# A nanobody against a bacterial carrier domain

Our target is a bacterial carrier domain-containing protein.

Target sequence: MTEQEIFAVLRRHLLDVLPELDESRIQLDRSMKDLGANSIDRMDVVIGVQDELGVNVPTSAMKDVHDLRSLVVALQAHS

Starting nanobody, numbered sequentially along the chain: QVQLQESGGGLVQAGGSLRLSCAASGTEFIISLMGWYRQAPGKERELVAGILSRGRKKYADSVKGRFTISRDNAKNTVYLQMNSLKPEDTAVYYCAVAEFIAGSFFPEPLYWGQGTQVTVSS

Every structure and effect here is a model's prediction, plausible but untested by experiment.

## 1. Leu33→Ile + Ser53→Arg

Our first baseline is the starting nanobody. Its Leu33, in CDR1, grazes target Ile47, while Ser53, in CDR2, has no stable partner.

The predicted affinity shows a steep decline. The model cannot place this variant reliably, so contacts offer no explanation, and we keep the baseline.

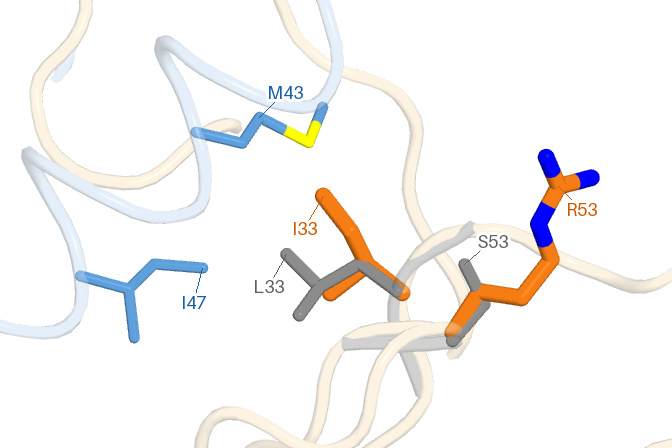
Leu33→Ile + Ser53→Arg overlaid on the baseline pose near target Met43 and Ile47, with old side chains gray, new ones orange and target residues blue. Dashes in these pictures mark polar contacts in a single prediction; only those that persist from model to model count as bonds in the text.

## 2. Ser53→Arg + Arg54→Phe + Phe106→Glu

Beside the binder's idle Ser53, Arg54 rests on target Ile40 and forms salt bridges with Asp41 and Asp44. In CDR3, Phe106 meets target Ile47 and hydrogen-bonds through its backbone to Thr59.

This change is predicted to hurt binding badly. No trustworthy pose emerges, though losing a positive charge opposite those aspartates could contribute.

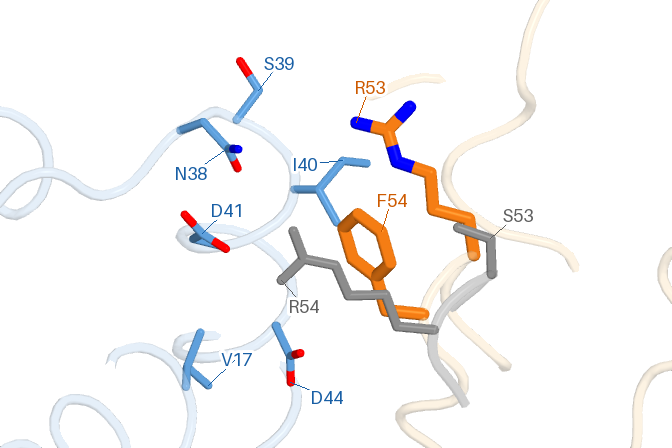
Arg54→Phe + Ser53→Arg overlaid on the baseline pose near target Ile40, Asp41 and Asp44.

## 3. Phe100→Val + Phe105→Tyr

Both swaps are in CDR3. Phe100 lies against target Ser39, Ile40 and Met43, and Phe105 nestles among target Met32, Arg42, Val46 and Met62.

I'd call this a predicted winner, and it becomes our baseline. Val100 gives up target Ile40, while Tyr105 keeps its neighbors and adds target Val65. Perhaps the smaller residue lets the loop settle, but we cannot divide the credit.

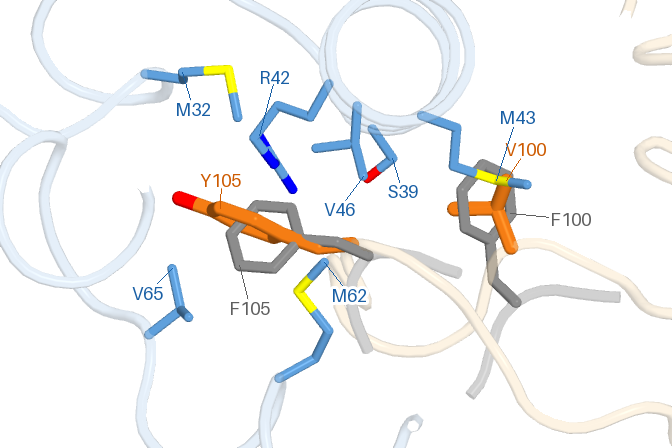
Phe105→Tyr + Phe100→Val among target Met32, Ser39, Arg42, Met43, Val46, Met62 and Val65.

## 4. Ser53→Ile + Arg54→Asp

In CDR2, Ser53 now brushes target Ile40, and Arg54 still pairs with target Asp41 and Asp44.

The variant is predicted to underperform the baseline by a wide margin. It docks differently, with neither new residue holding a contact. An aspartate facing an acidic patch would plausibly be repelled.

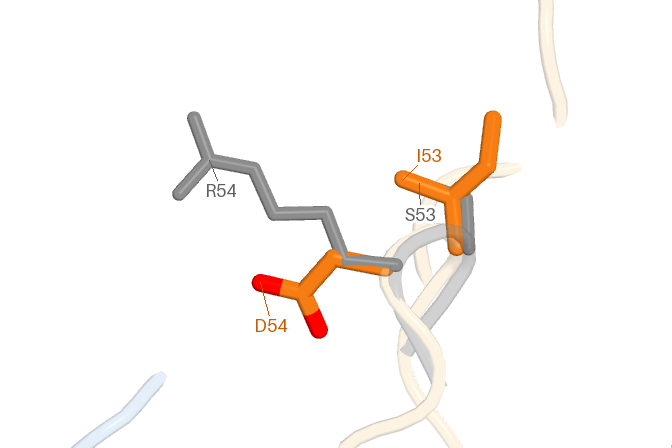
Arg54→Asp + Ser53→Ile with the old binder overlaid on the new pose and no target residue near enough to draw.

## 5. Arg56→Tyr + Ser104→Ile

CDR2's Arg56 forms salt bridges with target Asp16 and Asp44 and lies along Ile47 and Gly48. CDR3's Ser104 just reaches target Met43.

The modelled grip loosens sharply, and the pose becomes uncertain. Tyrosine cannot replace arginine's charge, which may be the problem, although Ile104 is also a suspect.

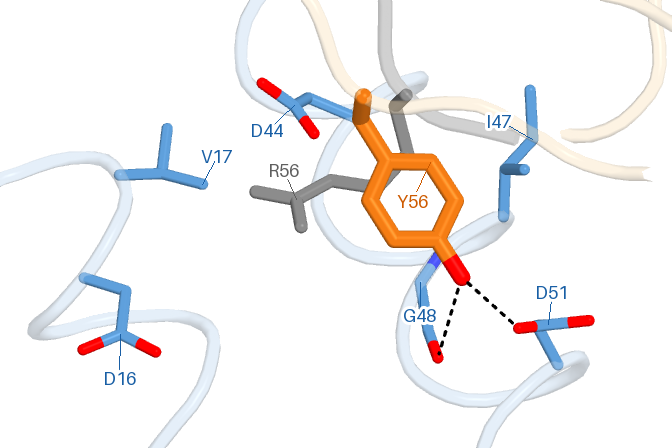
Arg56→Tyr near target Asp16, Asp44, Ile47 and Gly48.

## 6. Leu33→Val + Gly103→Pro + Ser104→Asn

The binder's Leu33 now leans on target Met43. In CDR3, Gly103 and Ser104 skim target Arg42 and Met43, respectively.

We get a far worse predicted binder. Val33 and Pro103 keep the old partners, while Asn104 drifts toward target Met62 and Lys63. CDR2 loses contacts, including Arg54's salt bridge to target Asp44, suggesting that the disturbance spreads between loops.

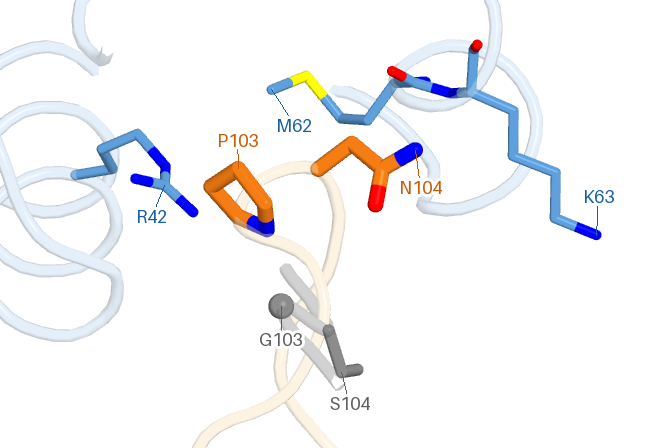
Ser104→Asn + Gly103→Pro near target Arg42, Met62 and Lys63, with the old binder overlaid on the new pose.

## 7. Leu52→Ile + Lys57→His

CDR2's Leu52 sits against target Ile40, Met43, Asp44 and Ile47. Lys57 makes only glancing contact with target Ile47 and Asp51.

Predicted affinity falls far below the baseline. His57 keeps those light contacts, but Ile52 loses target Ile47, and the binder's Lys58 rearranges, dropping its hydrogen bond to the backbone of target Val55. Isoleucine branches closer to the backbone than leucine and may fit this helix less well.

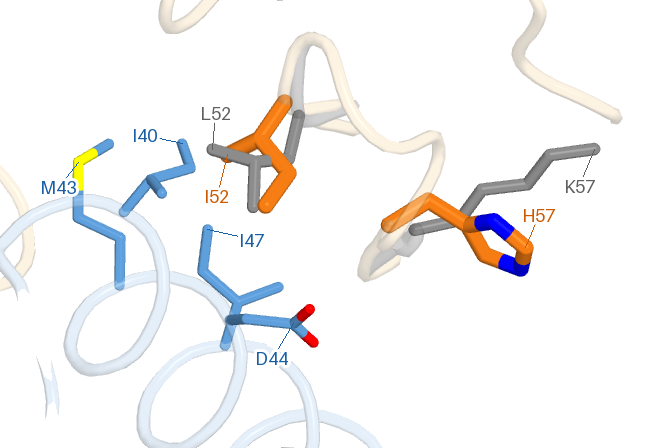
Leu52→Ile + Lys57→His beside target Ile40, Met43, Asp44 and Ile47.

## 8. Tyr105→Phe + Phe106→Ile

Back in CDR3, Tyr105 occupies the pocket around target Met32 and Val46, while Phe106 engages target Ile47 and Thr59.

The change hurts predicted binding. Phe105 keeps the same neighbors, but Ile106 trades its partners for target Met62, and the binder's Glu108 loses a hydrogen bond to target Thr59. That points toward position 106, without clearing the missing hydroxyl.

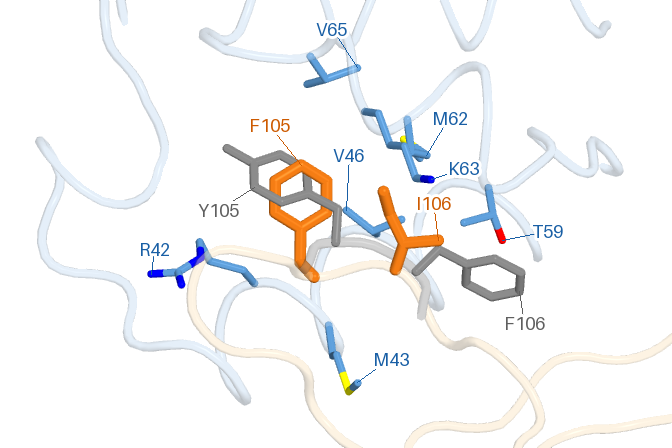
Tyr105→Phe + Phe106→Ile near target Arg42, Val46, Thr59, Met62 and Val65.

## 9. Ile31→Arg + Phe106→Glu

CDR1's Ile31 has no lasting contact, whereas CDR3's Phe106 touches target Ile47 and bonds to Thr59.

I'd call this a heavy predicted loser, with no dependable pose to inspect. Glu106 also appeared in variant 2, so a charge may be a poor substitute for this ring.

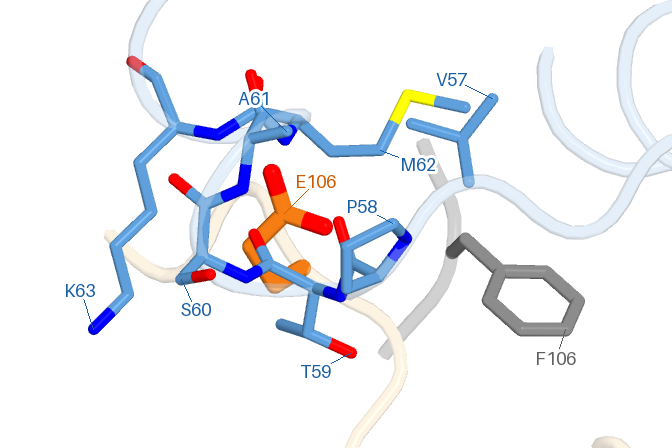
Phe106→Glu overlaid on the baseline pose near target Thr59, Met62 and Lys63.

## 10. Tyr59→His + Val100→Phe

CDR2's Tyr59 hydrogen-bonds through its backbone to target Asp51. CDR3's Val100 contacts target Ser39 and Met43.

In the model, this variant underperforms the baseline. His59 preserves the bond and Phe100 regains target Ile40, yet the binder's Phe106 and Glu108 both release target Thr59. Bulk at position 100 may displace the rest of the loop.

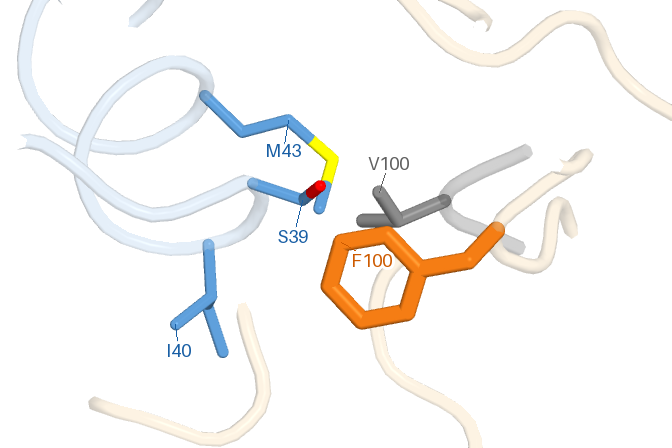
Val100→Phe against target Ser39, Ile40 and Met43.

## 11. Leu33→Val + Phe106→Leu

Here the binder's Leu33 rests on target Met43, and its Phe106 on target Ile47, beside Thr59.

The predicted grip becomes much looser. Val33 hardly reaches target Met43, Leu106 only skims the surface around target Thr59, and Arg54 again loses target Asp44. The smaller side chains probably fill the interface too loosely.

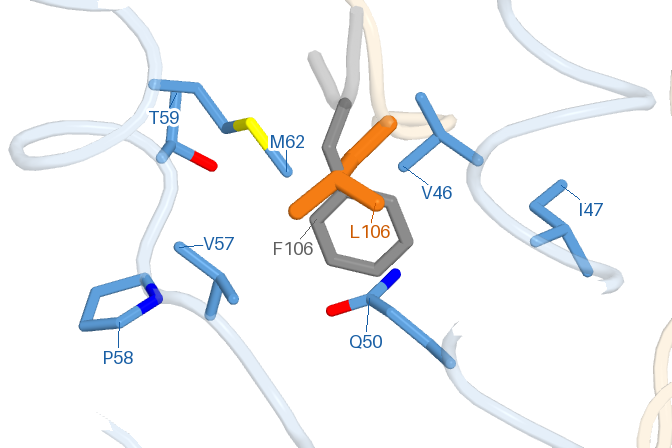
Phe106→Leu near target Val46, Ile47, Thr59 and Met62.

## 12. Arg56→Met + Phe106→Tyr

The binder's Arg56 pairs with target Asp16 and Asp44, while Phe106 holds target Ile47 and Thr59.

This is a much worse predicted binder, and its placement is unresolved. Methionine offers length without charge, so, as in variant 5, lost salt bridges are a reasonable guess. We cannot judge Tyr106 separately.

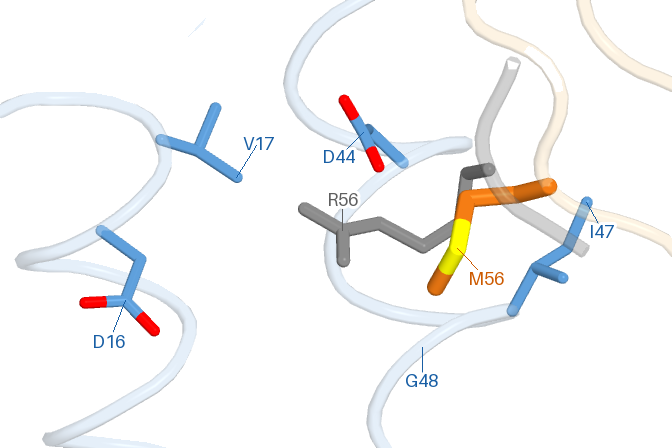
Arg56→Met near target Asp16, Asp44 and Ile47.

## 13. Leu33→His + Gly103→Arg + Tyr105→Ile

On the binder, Leu33 contacts target Met43, Gly103 grazes target Arg42, and Tyr105 fills the pocket by target Met32.

Computed affinity drops steeply, and no convincing pose remains. Removing the pocket's aromatic ring could be costly, as could bringing an arginine near target Arg42.

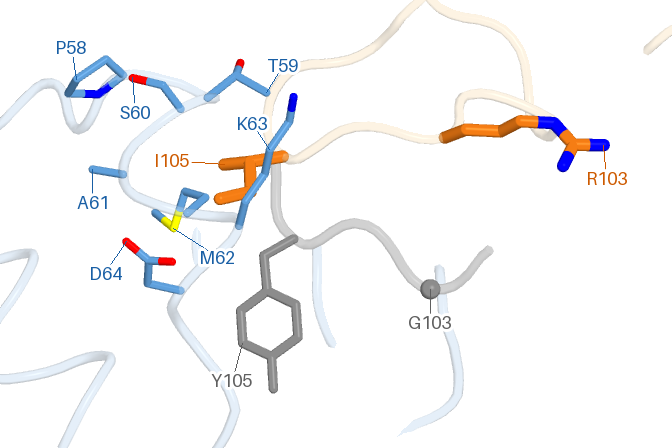
Tyr105→Ile + Gly103→Arg overlaid on the baseline pose near target Thr59, Met62 and Lys63.

## 14. Ile101→Pro + Ala102→Glu

Neither of these CDR3 residues has a regular partner on the target.

The change helps predicted binding, so we carry both swaps forward. Glu102 forms a salt bridge with target Lys33, and the backbones of Pro101 and Ser104 hydrogen-bond to target Arg42. Some packing is lost elsewhere, but the complementary charge and perhaps a stiffer loop seem to outweigh it.

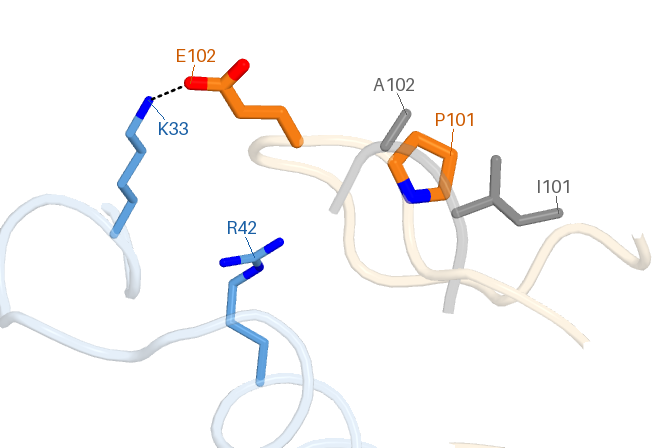
Ala102→Glu + Ile101→Pro beside target Lys33 and Arg42.

## 15. Val100→Leu + Ser104→Glu

In CDR3, Val100 touches target Ser39 and Met43, and Ser104's backbone bonds to target Arg42.

I'd call this a loser by a large predicted margin. Glu104 keeps the bond, and Leu100 even adds target Arg42. The contacts don't explain the decline, though crowding is possible.

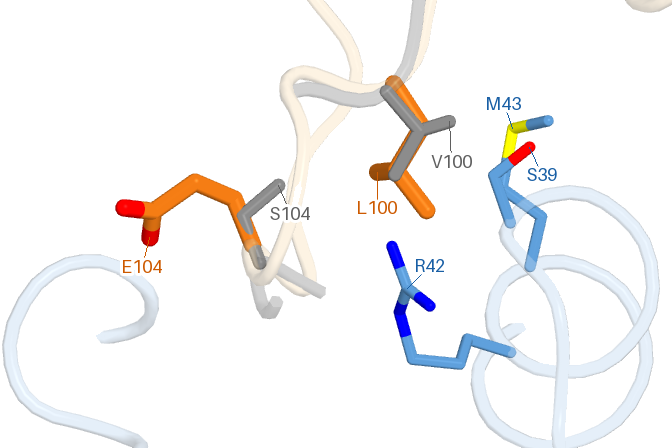
Val100→Leu + Ser104→Glu near target Ser39, Arg42 and Met43.

## 16. Leu33→Ile + Gly103→Asp + Pro107→Glu

CDR1's Leu33 is now out of steady contact. In CDR3, Gly103 brushes target Lys33 and Arg42, and Pro107 presses on target Met43.

The variant is predicted to outperform the baseline, and replaces it. Ile33 reaches target Ile40 and Asp103 forms a salt bridge with target Lys33, although Glu107 only grazes target Met43 and Pro101 loses its hydrogen bond. Charge pairing again looks helpful, but is not isolated. Notice that Ile33 also appeared in variant 1, so its context seems to matter.

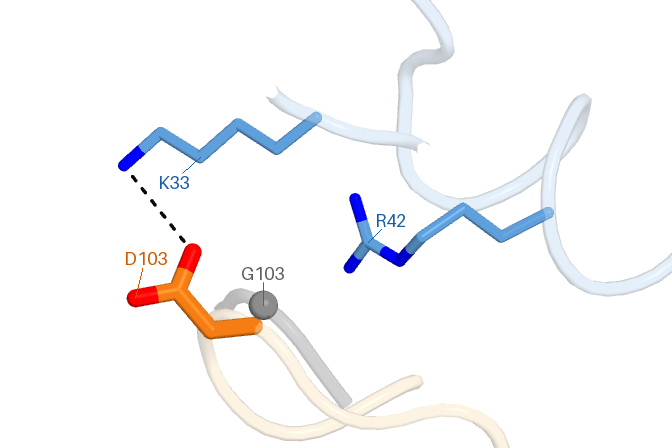
Gly103→Asp beside target Lys33 and Arg42.

## 17. Ser32→Asn + Asp103→Asn + Phe106→Leu

CDR1's Ser32 touches target Ile40. In CDR3, Asp103 pairs with target Lys33, and Phe106 now lies across target Thr59, Met62 and Lys63.

The predicted grip weakens greatly, so the baseline stands. Asn32 keeps its contact, but neutral Asn103 forfeits the salt bridge, Leu106 loses target Lys63, and Arg54 releases target Asp44. These losses probably outweigh the small gains elsewhere.

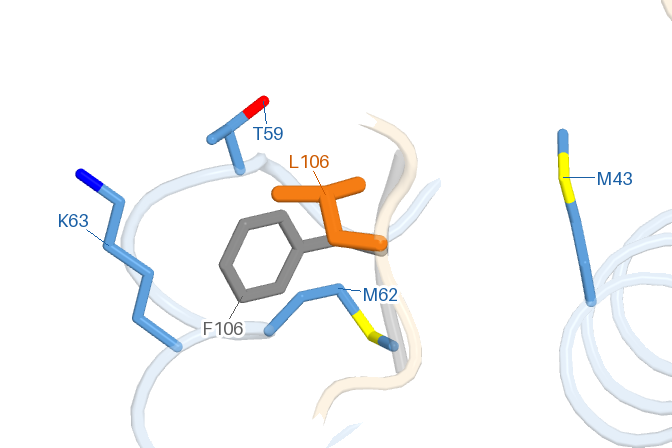
Phe106→Leu near target Met43, Thr59, Met62 and Lys63.

## What this target wants

The best design is variant 16, which also carries the swaps of variants 3 and 14. It has a confidently modelled interface and is predicted to bind far better than the start.

Final sequence: QVQLQESGGGLVQAGGSLRLSCAASGTEFIISIMGWYRQAPGKERELVAGILSRGRKKYADSVKGRFTISRDNAKNTVYLQMNSLKPEDTAVYYCAVAEVPEDSYFEEPLYWGQGTQVTVSS

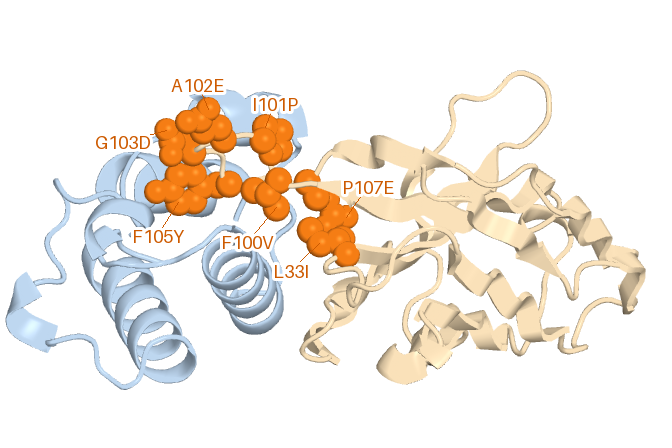
The final complex, with the target pale blue, the binder pale orange and side chains changed from the start as orange spheres.

The predictions favor matching charges on either side of a hydrophobic center. Keep the binder's Arg54 and Arg56 opposite the acidic patch of target Asp41 and Asp44, and give CDR3 an acid for target Lys33. Asp103 finally holds that role, rather than Glu102.

Between them, the model favors binder Leu52 against target Met43 and Ile47, Ile33 against target Ile40, and compact Val100 against target Ser39 and Met43. Small Ser104 offers its backbone to target Arg42. Aromatic rings complete the interface: Tyr105 fills the pocket and hydrogen-bonds to the backbone of target Met32, while Phe106 covers target Thr59, Met62 and Lys63.

The predictions discourage removing either arginine's charge, enlarging positions 53, 100 or 104, and replacing Phe106. Because these swaps always came in combination, treat that as guidance rather than a verdict on each residue.